# Shaping a nanobody against a DUF4258 protein

The target is a bacterial DUF4258 domain-containing protein: MSPLSESGRPQSPFLSTEYFREIRERADRVRITDRWILLALQRPVAESVQQDGRIKRWVYIPEERRYLRVILLADGITVHNAFFDRRFRP

The starting nanobody, numbered sequentially like the target: QVQLVESGGGLVQPGGSLRLSCAASGFTFIPFIFAWFRQAPGKEREGVSWLDVFGDTTTYVDSVKDRFTISRHNANNTVYLQMNMLKPEDTAIYYCAASIRFTRGRGVSDFDYWGQGTQVTVSS

Predicted complex (target, then binder):
């Protein structure tokens, strides 16, 4: 069970970078839910590792008719980015 | 500070049942995966069952499928292994394990947190 943050907002079920926590609040990103991010991490349709060790995972989001890309740091724990990837072709 | 503590092991006759518990504490985030592993005398530690916390997906090794059920109780952060129709070959030390990494593997090396184990002995 995820604990609440200091602001009373439900705490995210995963670690994330400061960059990701800031960028999630953008109007074009705020609709991406923790559920969709976790789905990409647990049930990706594709995965690759970048040259810097970061891990990319993709999942189809039926509600949006789009593929979501999630980026993990090389530690396999910390979420760095999440966005709809229009260029991805399964 | 992170602890996994197993309980519920013991001696049981063939065909009997046991329920193992794993109390998890000290995690900042609920682990991505909980698992039960077992190690029989003279054997390597092997996976028995896995619970992917998000989505509540359960997986079992073939030898225990339909006899064992892994579950989790959210309120007390406890993972269970219900073991029915026990056989002598189920005799082992059972270990609770957890990973906070979003690993695709389900082997021993994919789990960073381990309990001390609880003995299950199935014998007449």
């Amino acid at each position: 069970m995820s604990p609440l943050s200091e602001s009373g907002r439900p705490q995210s079920p995963f670690l994330s970078t400061e960059y990701f926590r800031e960028i999630r609040e953008r109007a074009d990103r705020v609709r991406i839910t923790d559920r969709w991010i976790l789905l990409a991490l647990q049930r990706p349709v594709a995965e690759s590792v970048q040259q810097d060790g970061r891990i990319k995972r993709w999942v189809y989001i039926p509600e949006e008719r789009r593929y979501l890309r999630v980026i993990l740091l090389a530690d396999g724990i910390t979420v760095h980015n999440a966005f709809f990837d229009r260029r991805f072709r399964p | 500070q992170v602890q996994l503590v197993e309980s519920g092991g013991g001696l049981v006759q063939p065909g009997g049942s046991l329920r193992l518990s794993c109390a998890a504490s000290g995690f900042t985030f609920i682990p991505f995966i909980f698992a039960w592993f077992r190690q029989a005398p003279g054997k390597e530690r092997e996976g028995v069952s896995w619970l992917d916390v998000f989505g509540d997906t359960t997986t079992y090794v073939d030898s225990v499928k339909d006899r064992f059920t892994i579950s989790r109780h959210n309120a007390n952060n406890t993972v269970y292994l219900q073991m029915n129709m026990l056989k002598p070959e189920d005799t082992a030390i059972y270990y609770c394990a957890a990973s906070i990494r979003f690993t695709r593997g389900r082997g021993v090396s994919d789990f960073d947190y381990w309990g001390q184990g609880t003995q299950v002995t199935v014998s007449s």

Every structure and every effect on binding described here is a computer prediction, not a measurement.

## CDR3 and its neighboring loops

What does R101G/R104N do to the starting design, our first template? In the binder's CDR3, Arg101 rests against target Ile77, while Arg104 lies along target Pro44 and Arg57 and forms a salt bridge with Glu47. Computed binding goes down sharply. The variant has no reliable placement, plausibly because it loses both long side chains and the charge pair.

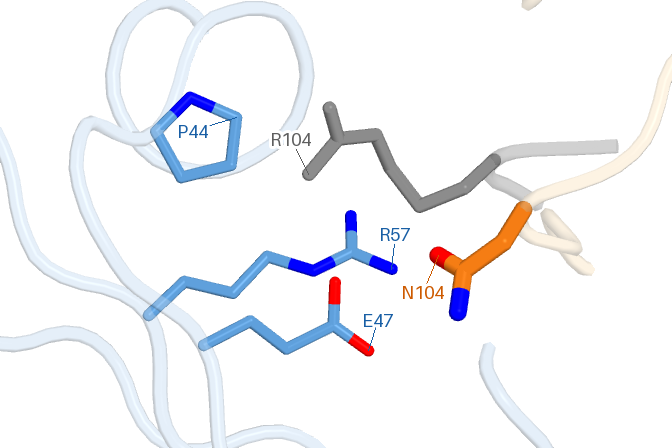
R104N overlaid on the template's pose near target Pro44, Glu47 and Arg57, with the old side chain gray, the new one orange and target residues blue. Only one of the repeated predictions is pictured each time, with dashes for its possible hydrogen bonds; the text goes by what most predictions agree on, which may be fewer bonds.

How does F32R/F102R fare? Binder Phe32, in CDR1, touches target Gln42. Binder Phe102 sits among target Phe14, Leu38, Leu41, Leu72 and Ile77, with backbone hydrogen bonds to Arg57 and Gly76. The variant is predicted to bind far worse. No dependable pose emerges; burying a charge among those hydrophobic residues is probably costly, though Arg32 may contribute.

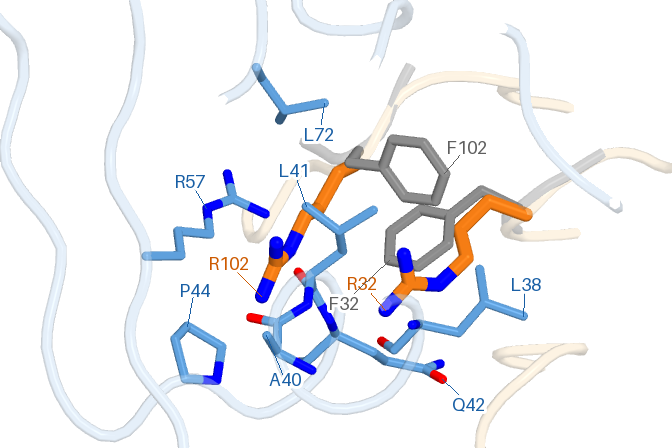
F32R/F102R overlaid on the template's pose near target Leu38, Leu41, Gln42 and Leu72.

## CDR1 and CDR2

What about F29M/F32H/F54Y? Binder Phe29 meets target Phe14 and Leu15, Phe32 meets Gln42, and Phe54 in CDR2 meets Leu38. Computed binding goes up, and this becomes the template. Met29 keeps the same partners, His32 grazes Pro13 and Gln42, and Tyr54 spans Pro13, Leu38 and Gln42. Binder Phe102 also trades Ile77 for Gln42. The wider reach at 54 may help, but no mutation can be credited separately.

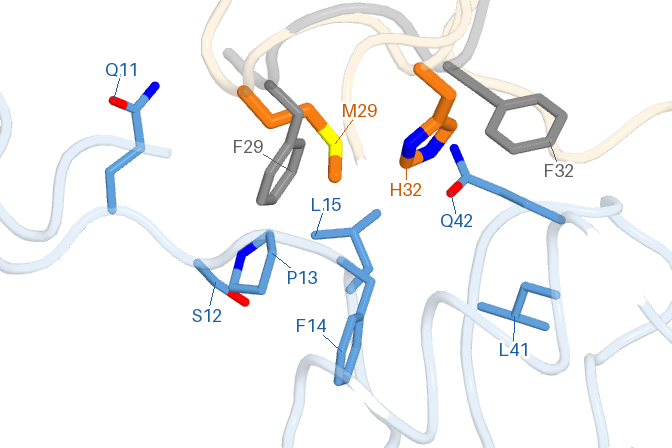
F29M/F32H beside target Pro13, Phe14, Leu15 and Gln42.

Where does Y54F/T57F lead? Binder Tyr54 has the contacts just described, and binder Thr57 touches and hydrogen-bonds to target Arg43. The pair is predicted to bind better, so the template takes both mutations. Phe54 holds Pro13 and Leu38 but releases Gln42, and Phe57 lies against Arg43. An aromatic face can suit arginine's flat, charged end, although either mutation could supply the gain.

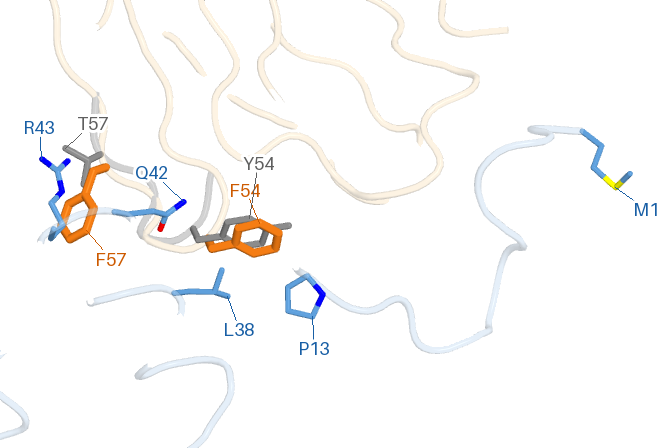
Y54F/T57F with target Pro13, Leu38, Gln42 and Arg43.

What follows from F27Y/I30V in CDR1? Both original binder residues only brush target Gln11. Computed binding stays about level, and the template stands. Neither replacement keeps a steady contact, suggesting that those light touches are worth little.

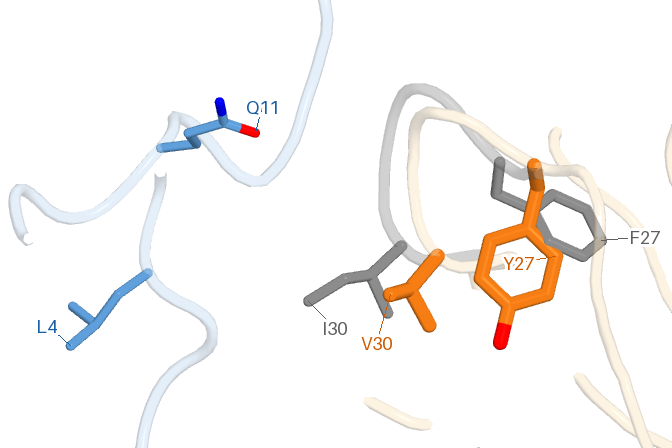
F27Y/I30V near target Leu4 and Gln11.

And if M29F/F57T restores two starting residues? Binder Met29 contacts target Phe14 and Leu15, and Phe57 contacts target Arg43. Predicted binding hardly moves, so the template is kept. Phe29 covers the same hydrophobic patch, and Thr57 regains its hydrogen bond to Arg43. Each position seems to have alternatives, unless opposing effects cancel.

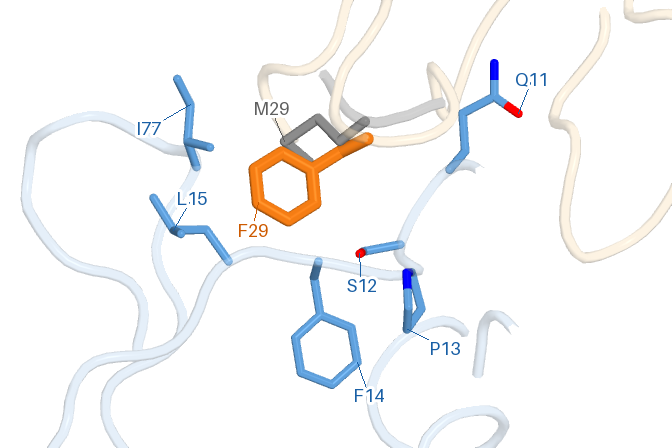
M29F beside target Pro13, Phe14, Leu15 and Ile77.

How does the interface respond to G26I/F54Q/F57G? Binder Gly26 has no lasting target contact, Phe54 leans on target Pro13 and Leu38, and Phe57 on Arg43. Down goes computed binding, and the mutations are dropped. Ile26 finds no partner, Gly57 scarcely reaches Arg43, and binder Met29 loses Phe14. Gln54 keeps its neighbors and adds a backbone hydrogen bond with Gln42, which perhaps cannot repay the loss of both rings.

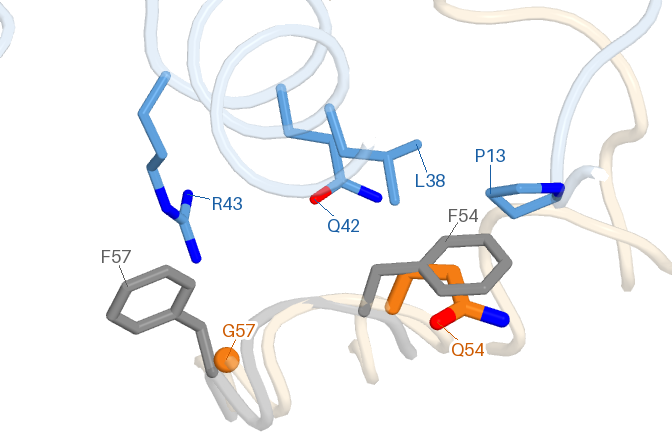
F54Q/F57G near target Pro13, Leu38, Gln42 and Arg43.

What happens with F27Y/F54V? Binder Phe27 skims target Gln11, and Phe54 sits against Pro13 and Leu38. This variant is predicted to bind worse. Tyr27 has no steady partner, Val54 meets Leu38, Leu39 and Gln42 but not Pro13, and binder His32 gains a backbone hydrogen bond with Gln42. Since F27Y was tolerated alongside I30V, valine is the likelier cause, offering less surface than a ring.

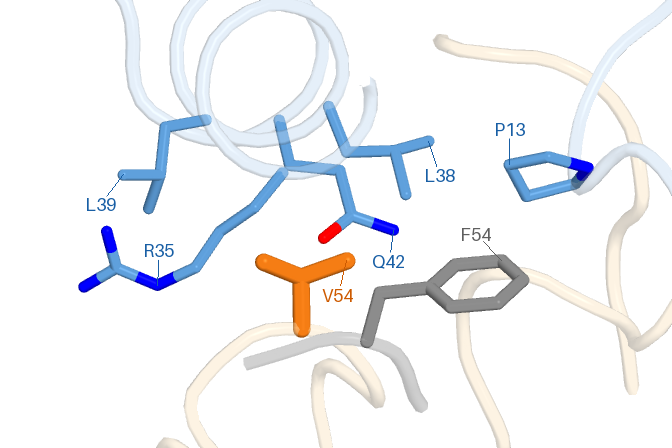
F54V among target Pro13, Leu38, Leu39 and Gln42.

What comes of T28K/D52V/F57P? Binder Thr28 makes a backbone hydrogen bond with target Gln11, and Phe57 rests on Arg43. Binder Asp52, initially salt-bridged to Arg43, now only grazes it. Computed binding is essentially unchanged, as is the template. Lys28 and Pro57 make no steady contact and Val52 brushes Gln42, but binder Asp56 forms a salt bridge with Arg43 that may offset the losses.

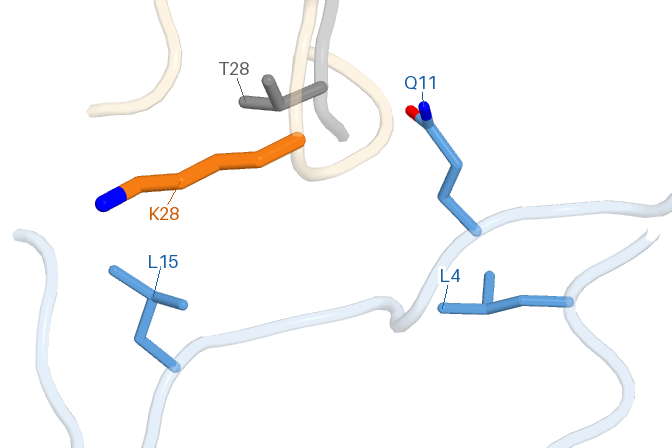
T28K near target Leu4, Gln11 and Leu15.

## Across the three loops

Which way does M29F/F57R/R101G move things? Binder Met29 touches target Phe14 and Leu15, Phe57 touches Arg43, and Arg101 touches Ile77. Computed binding falls steeply. The pose shifts: Phe29 adds Ser12, and binder Phe54 leaves Pro13 for Arg35 and Leu39. The new Arg57 only skims Arg43, and Gly101 hardly reaches Gly76 and Ile77. Like-charge repulsion at 57 and a looser loop at 101 are both plausible causes.

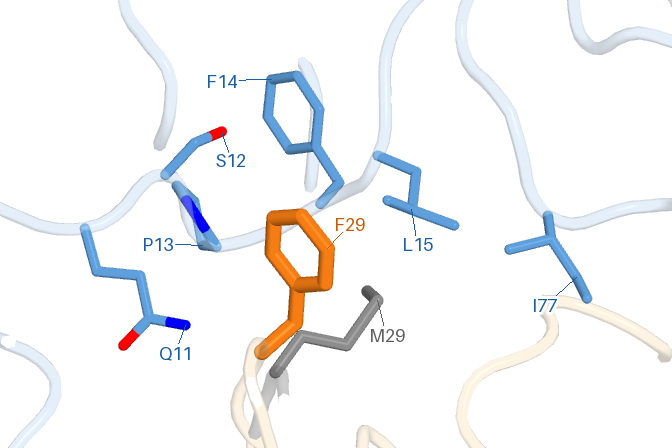
M29F with target Ser12, Phe14, Leu15 and Ile77.

What is the effect of F57S/R104G? Binder Phe57 lies on target Arg43, while Arg104 contacts target Pro44 and Arg57 and pairs with Glu47. The design is predicted to bind worse. Neither small replacement holds on to the target. Other trials tolerate losing Phe57, so removing Arg104 and its salt bridge probably matters more.

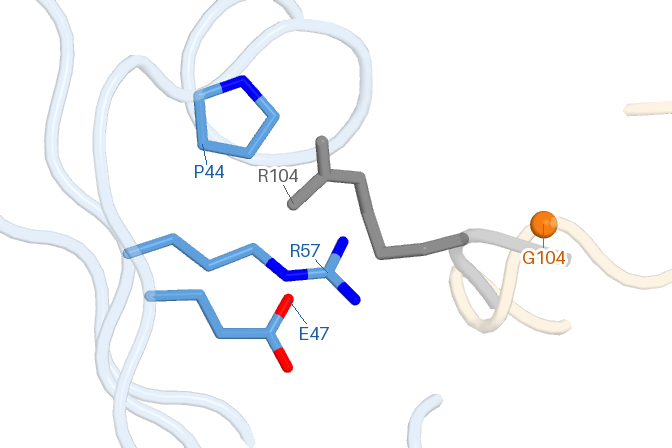
R104G beside target Pro44, Glu47 and Arg57.

How about G26D/G55A/F102L? Binder Gly26 has no steady partner, Gly55 brushes target Gln42, and Phe102 fills the pocket lined by Phe14, Leu38, Leu41, Gln42 and Leu72. Computed binding goes down a long way. The complex cannot be placed with confidence. Leucine may fill the pocket poorly despite being hydrophobic, though replacing the glycines could also strain their loops.

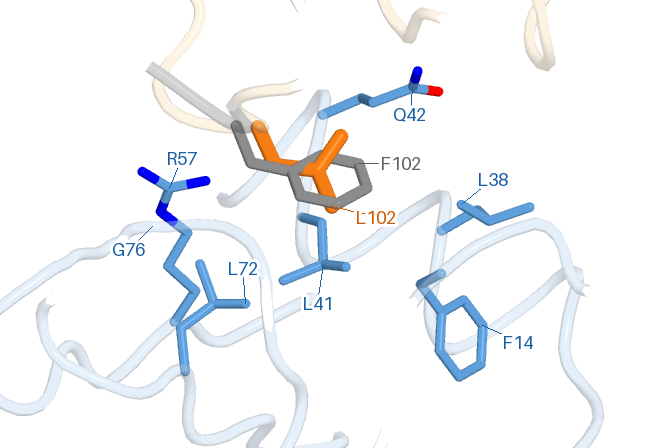
F102L overlaid on the template's pose among target Phe14, Leu38, Leu41 and Leu72.

What does M29F/I33E/F57T bring? Binder Met29 meets target Phe14 and Leu15, Ile33 has no regular contact, and Phe57 meets Arg43. The prediction shows little difference, and the template stays. Phe29 retains only Leu15, Glu33 and Thr57 lack steady partners, and binder Asp52 gains a hydrogen bond to Gln42. The new charge is perhaps tolerated because it stays clear of the target.

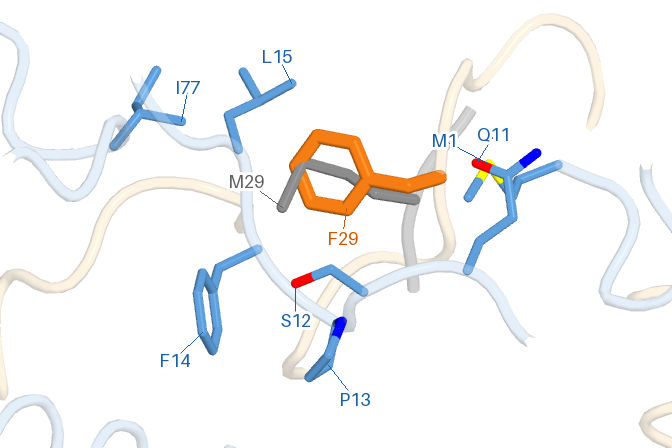
M29F near target Pro13, Phe14, Leu15 and Ile77.

And H32S/F102Y? Binder His32 lightly touches target Pro13 and Gln42, and Phe102 occupies its hydrophobic pocket. This pair is predicted to bind much worse. With no trustworthy pose, the cause is uncertain: tyrosine's hydroxyl may lack room or a partner in the pocket, and Ser32 may share the blame.

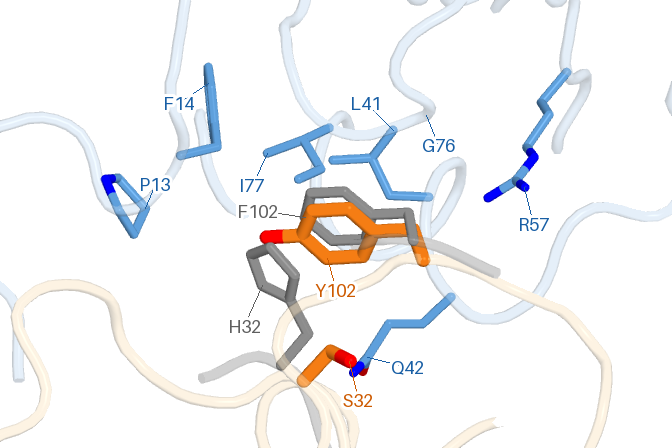
H32S/F102Y with target Pro13, Phe14, Leu41 and Gln42.

What should we expect from M29Q/R101V? Binder Met29 covers target Phe14 and Leu15, and Arg101 lies against Ile77. Computed binding drops heavily. No convincing pose is found. Glutamine brings a polar amide to a hydrophobic patch, while short, branched valine may not reproduce arginine's reach; either could be responsible.

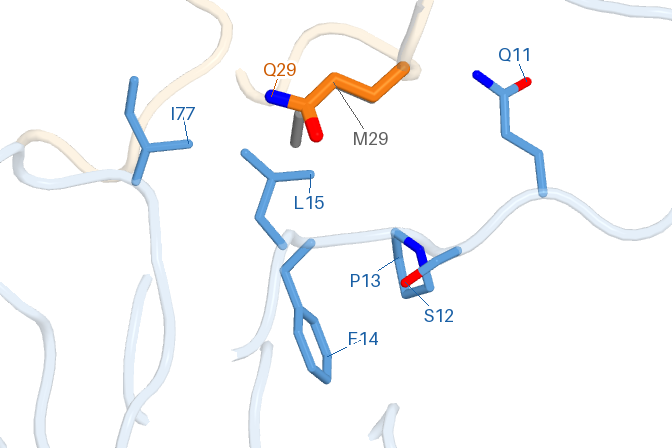
M29Q overlaid on the template's pose near target Phe14, Leu15 and Ile77.

How does M29F/I30G turn out? Binder Met29 contacts target Phe14 and Leu15, and its neighbor Ile30 grazes Gln11. Computed binding goes up, and the template adopts both mutations. Phe29 now meets Leu15 and Ile77, and Gly30 skims Pro13. Binder Phe54 exchanges Pro13 for Arg35 and Leu39, and Arg101 adds Gly76. Glycine may let CDR1 settle differently, since M29F brings no gain in earlier combinations, but neither mutation is tested alone.

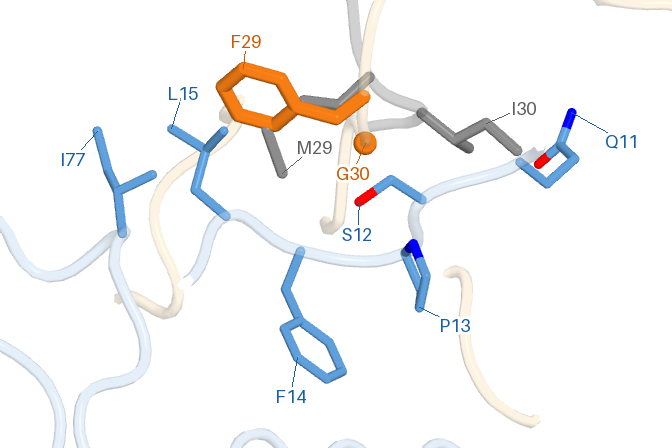
M29F/I30G beside target Gln11, Pro13, Leu15 and Ile77.

What does F54Y/I100T/F102I do? Binder Phe54 lies on target Arg35, Leu38 and Leu39, Ile100 touches Ile77, and Phe102 sits in the pocket. The variant is predicted to bind far worse. It has no reliable pose. Tyr54 appears in an earlier template, so suspicion falls mainly on CDR3, where threonine reduces hydrophobic surface and isoleucine cannot match a flat ring.

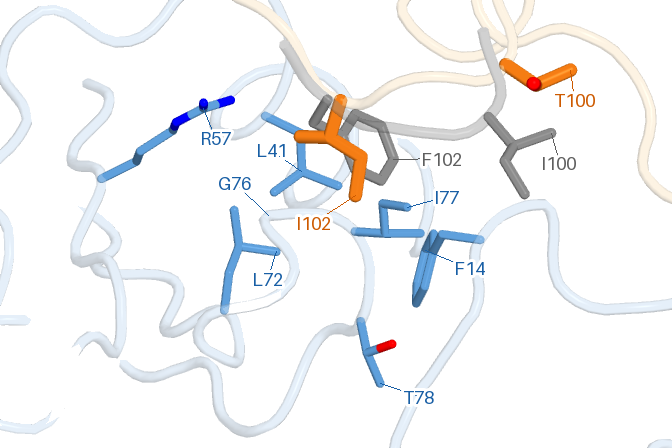
I100T/F102I overlaid on the template's pose near target Phe14, Leu41, Leu72 and Ile77.

Where does H32F/D52N leave the design? Binder His32 brushes target Pro13 and Gln42, and Asp52 just reaches Gln42. Computed binding goes down markedly. No credible pose results, and such light contacts do not explain why: the starting design has Phe32, and an earlier variant tolerates Val52.

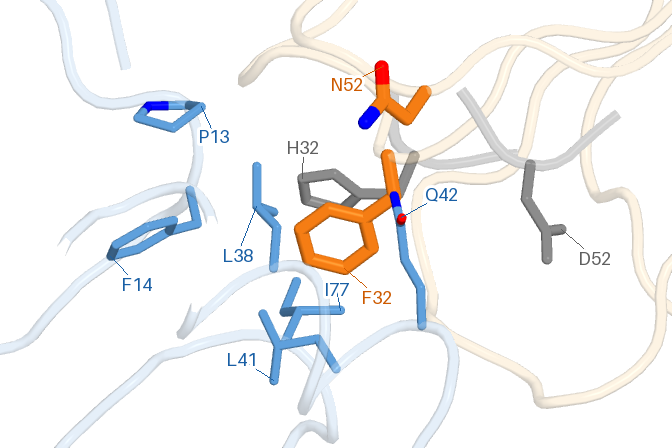
H32F/D52N overlaid on the template's pose near target Pro13, Leu38, Leu41 and Gln42.

## The whole interface

The best design is the template produced by M29F/I30G: QVQLVESGGGLVQPGGSLRLSCAASGFTFGPHIFAWFRQAPGKEREGVSWLDVFGDFTTYVDSVKDRFTISRHNANNTVYLQMNMLKPEDTAIYYCAASIRFTRGRGVSDFDYWGQGTQVTVSS

Positions 29 and 54 are back to phenylalanine, so it differs from the start by I30G/F32H/T57F. It is predicted to bind far better than the starting nanobody, with moderate confidence in the modelled interface.

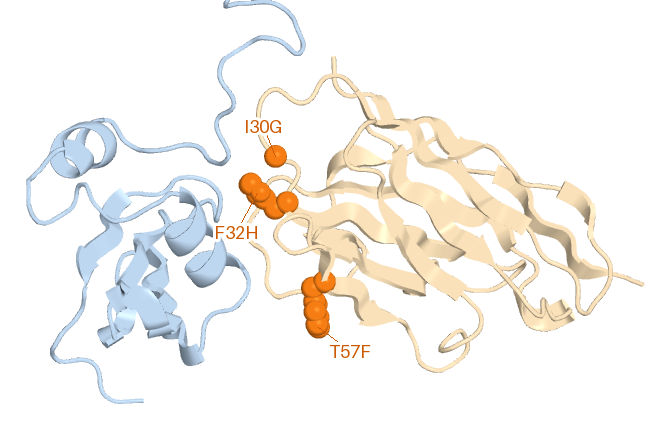
The final complex, with the target pale blue, the binder pale orange and side chains that differ from the start as orange spheres.

What does this target want from a binder? The predictions favor a CDR3 anchored by Phe102, its ring among target Phe14, Leu38, Leu41, Gln42 and Leu72, with backbone hydrogen bonds to Arg57 and Gly76. They favor keeping binder Ile100 and Arg101 against target Ile77, and Arg104 paired with Glu47 despite the nearby positive charge of target Arg57. Every variant altering these positions is predicted to bind worse, though always with other mutations present.

Around that anchor, the predictions favor an aromatic ring at binder position 54 against target Leu38, and phenylalanine or methionine at 29 against Leu15. Gly30 and His32 belong to the best combination, though their separate contributions are unknown. Position 57 is more forgiving, with phenylalanine, threonine and proline all appearing in designs of similar computed binding.

The choices to avoid, judging from the combinations tried, are arginine, tyrosine, leucine or isoleucine at 102, shorter side chains at 101 or 104, glutamine at 29, glutamine or valine at 54, and a positive charge at binder position 57, facing target Arg43.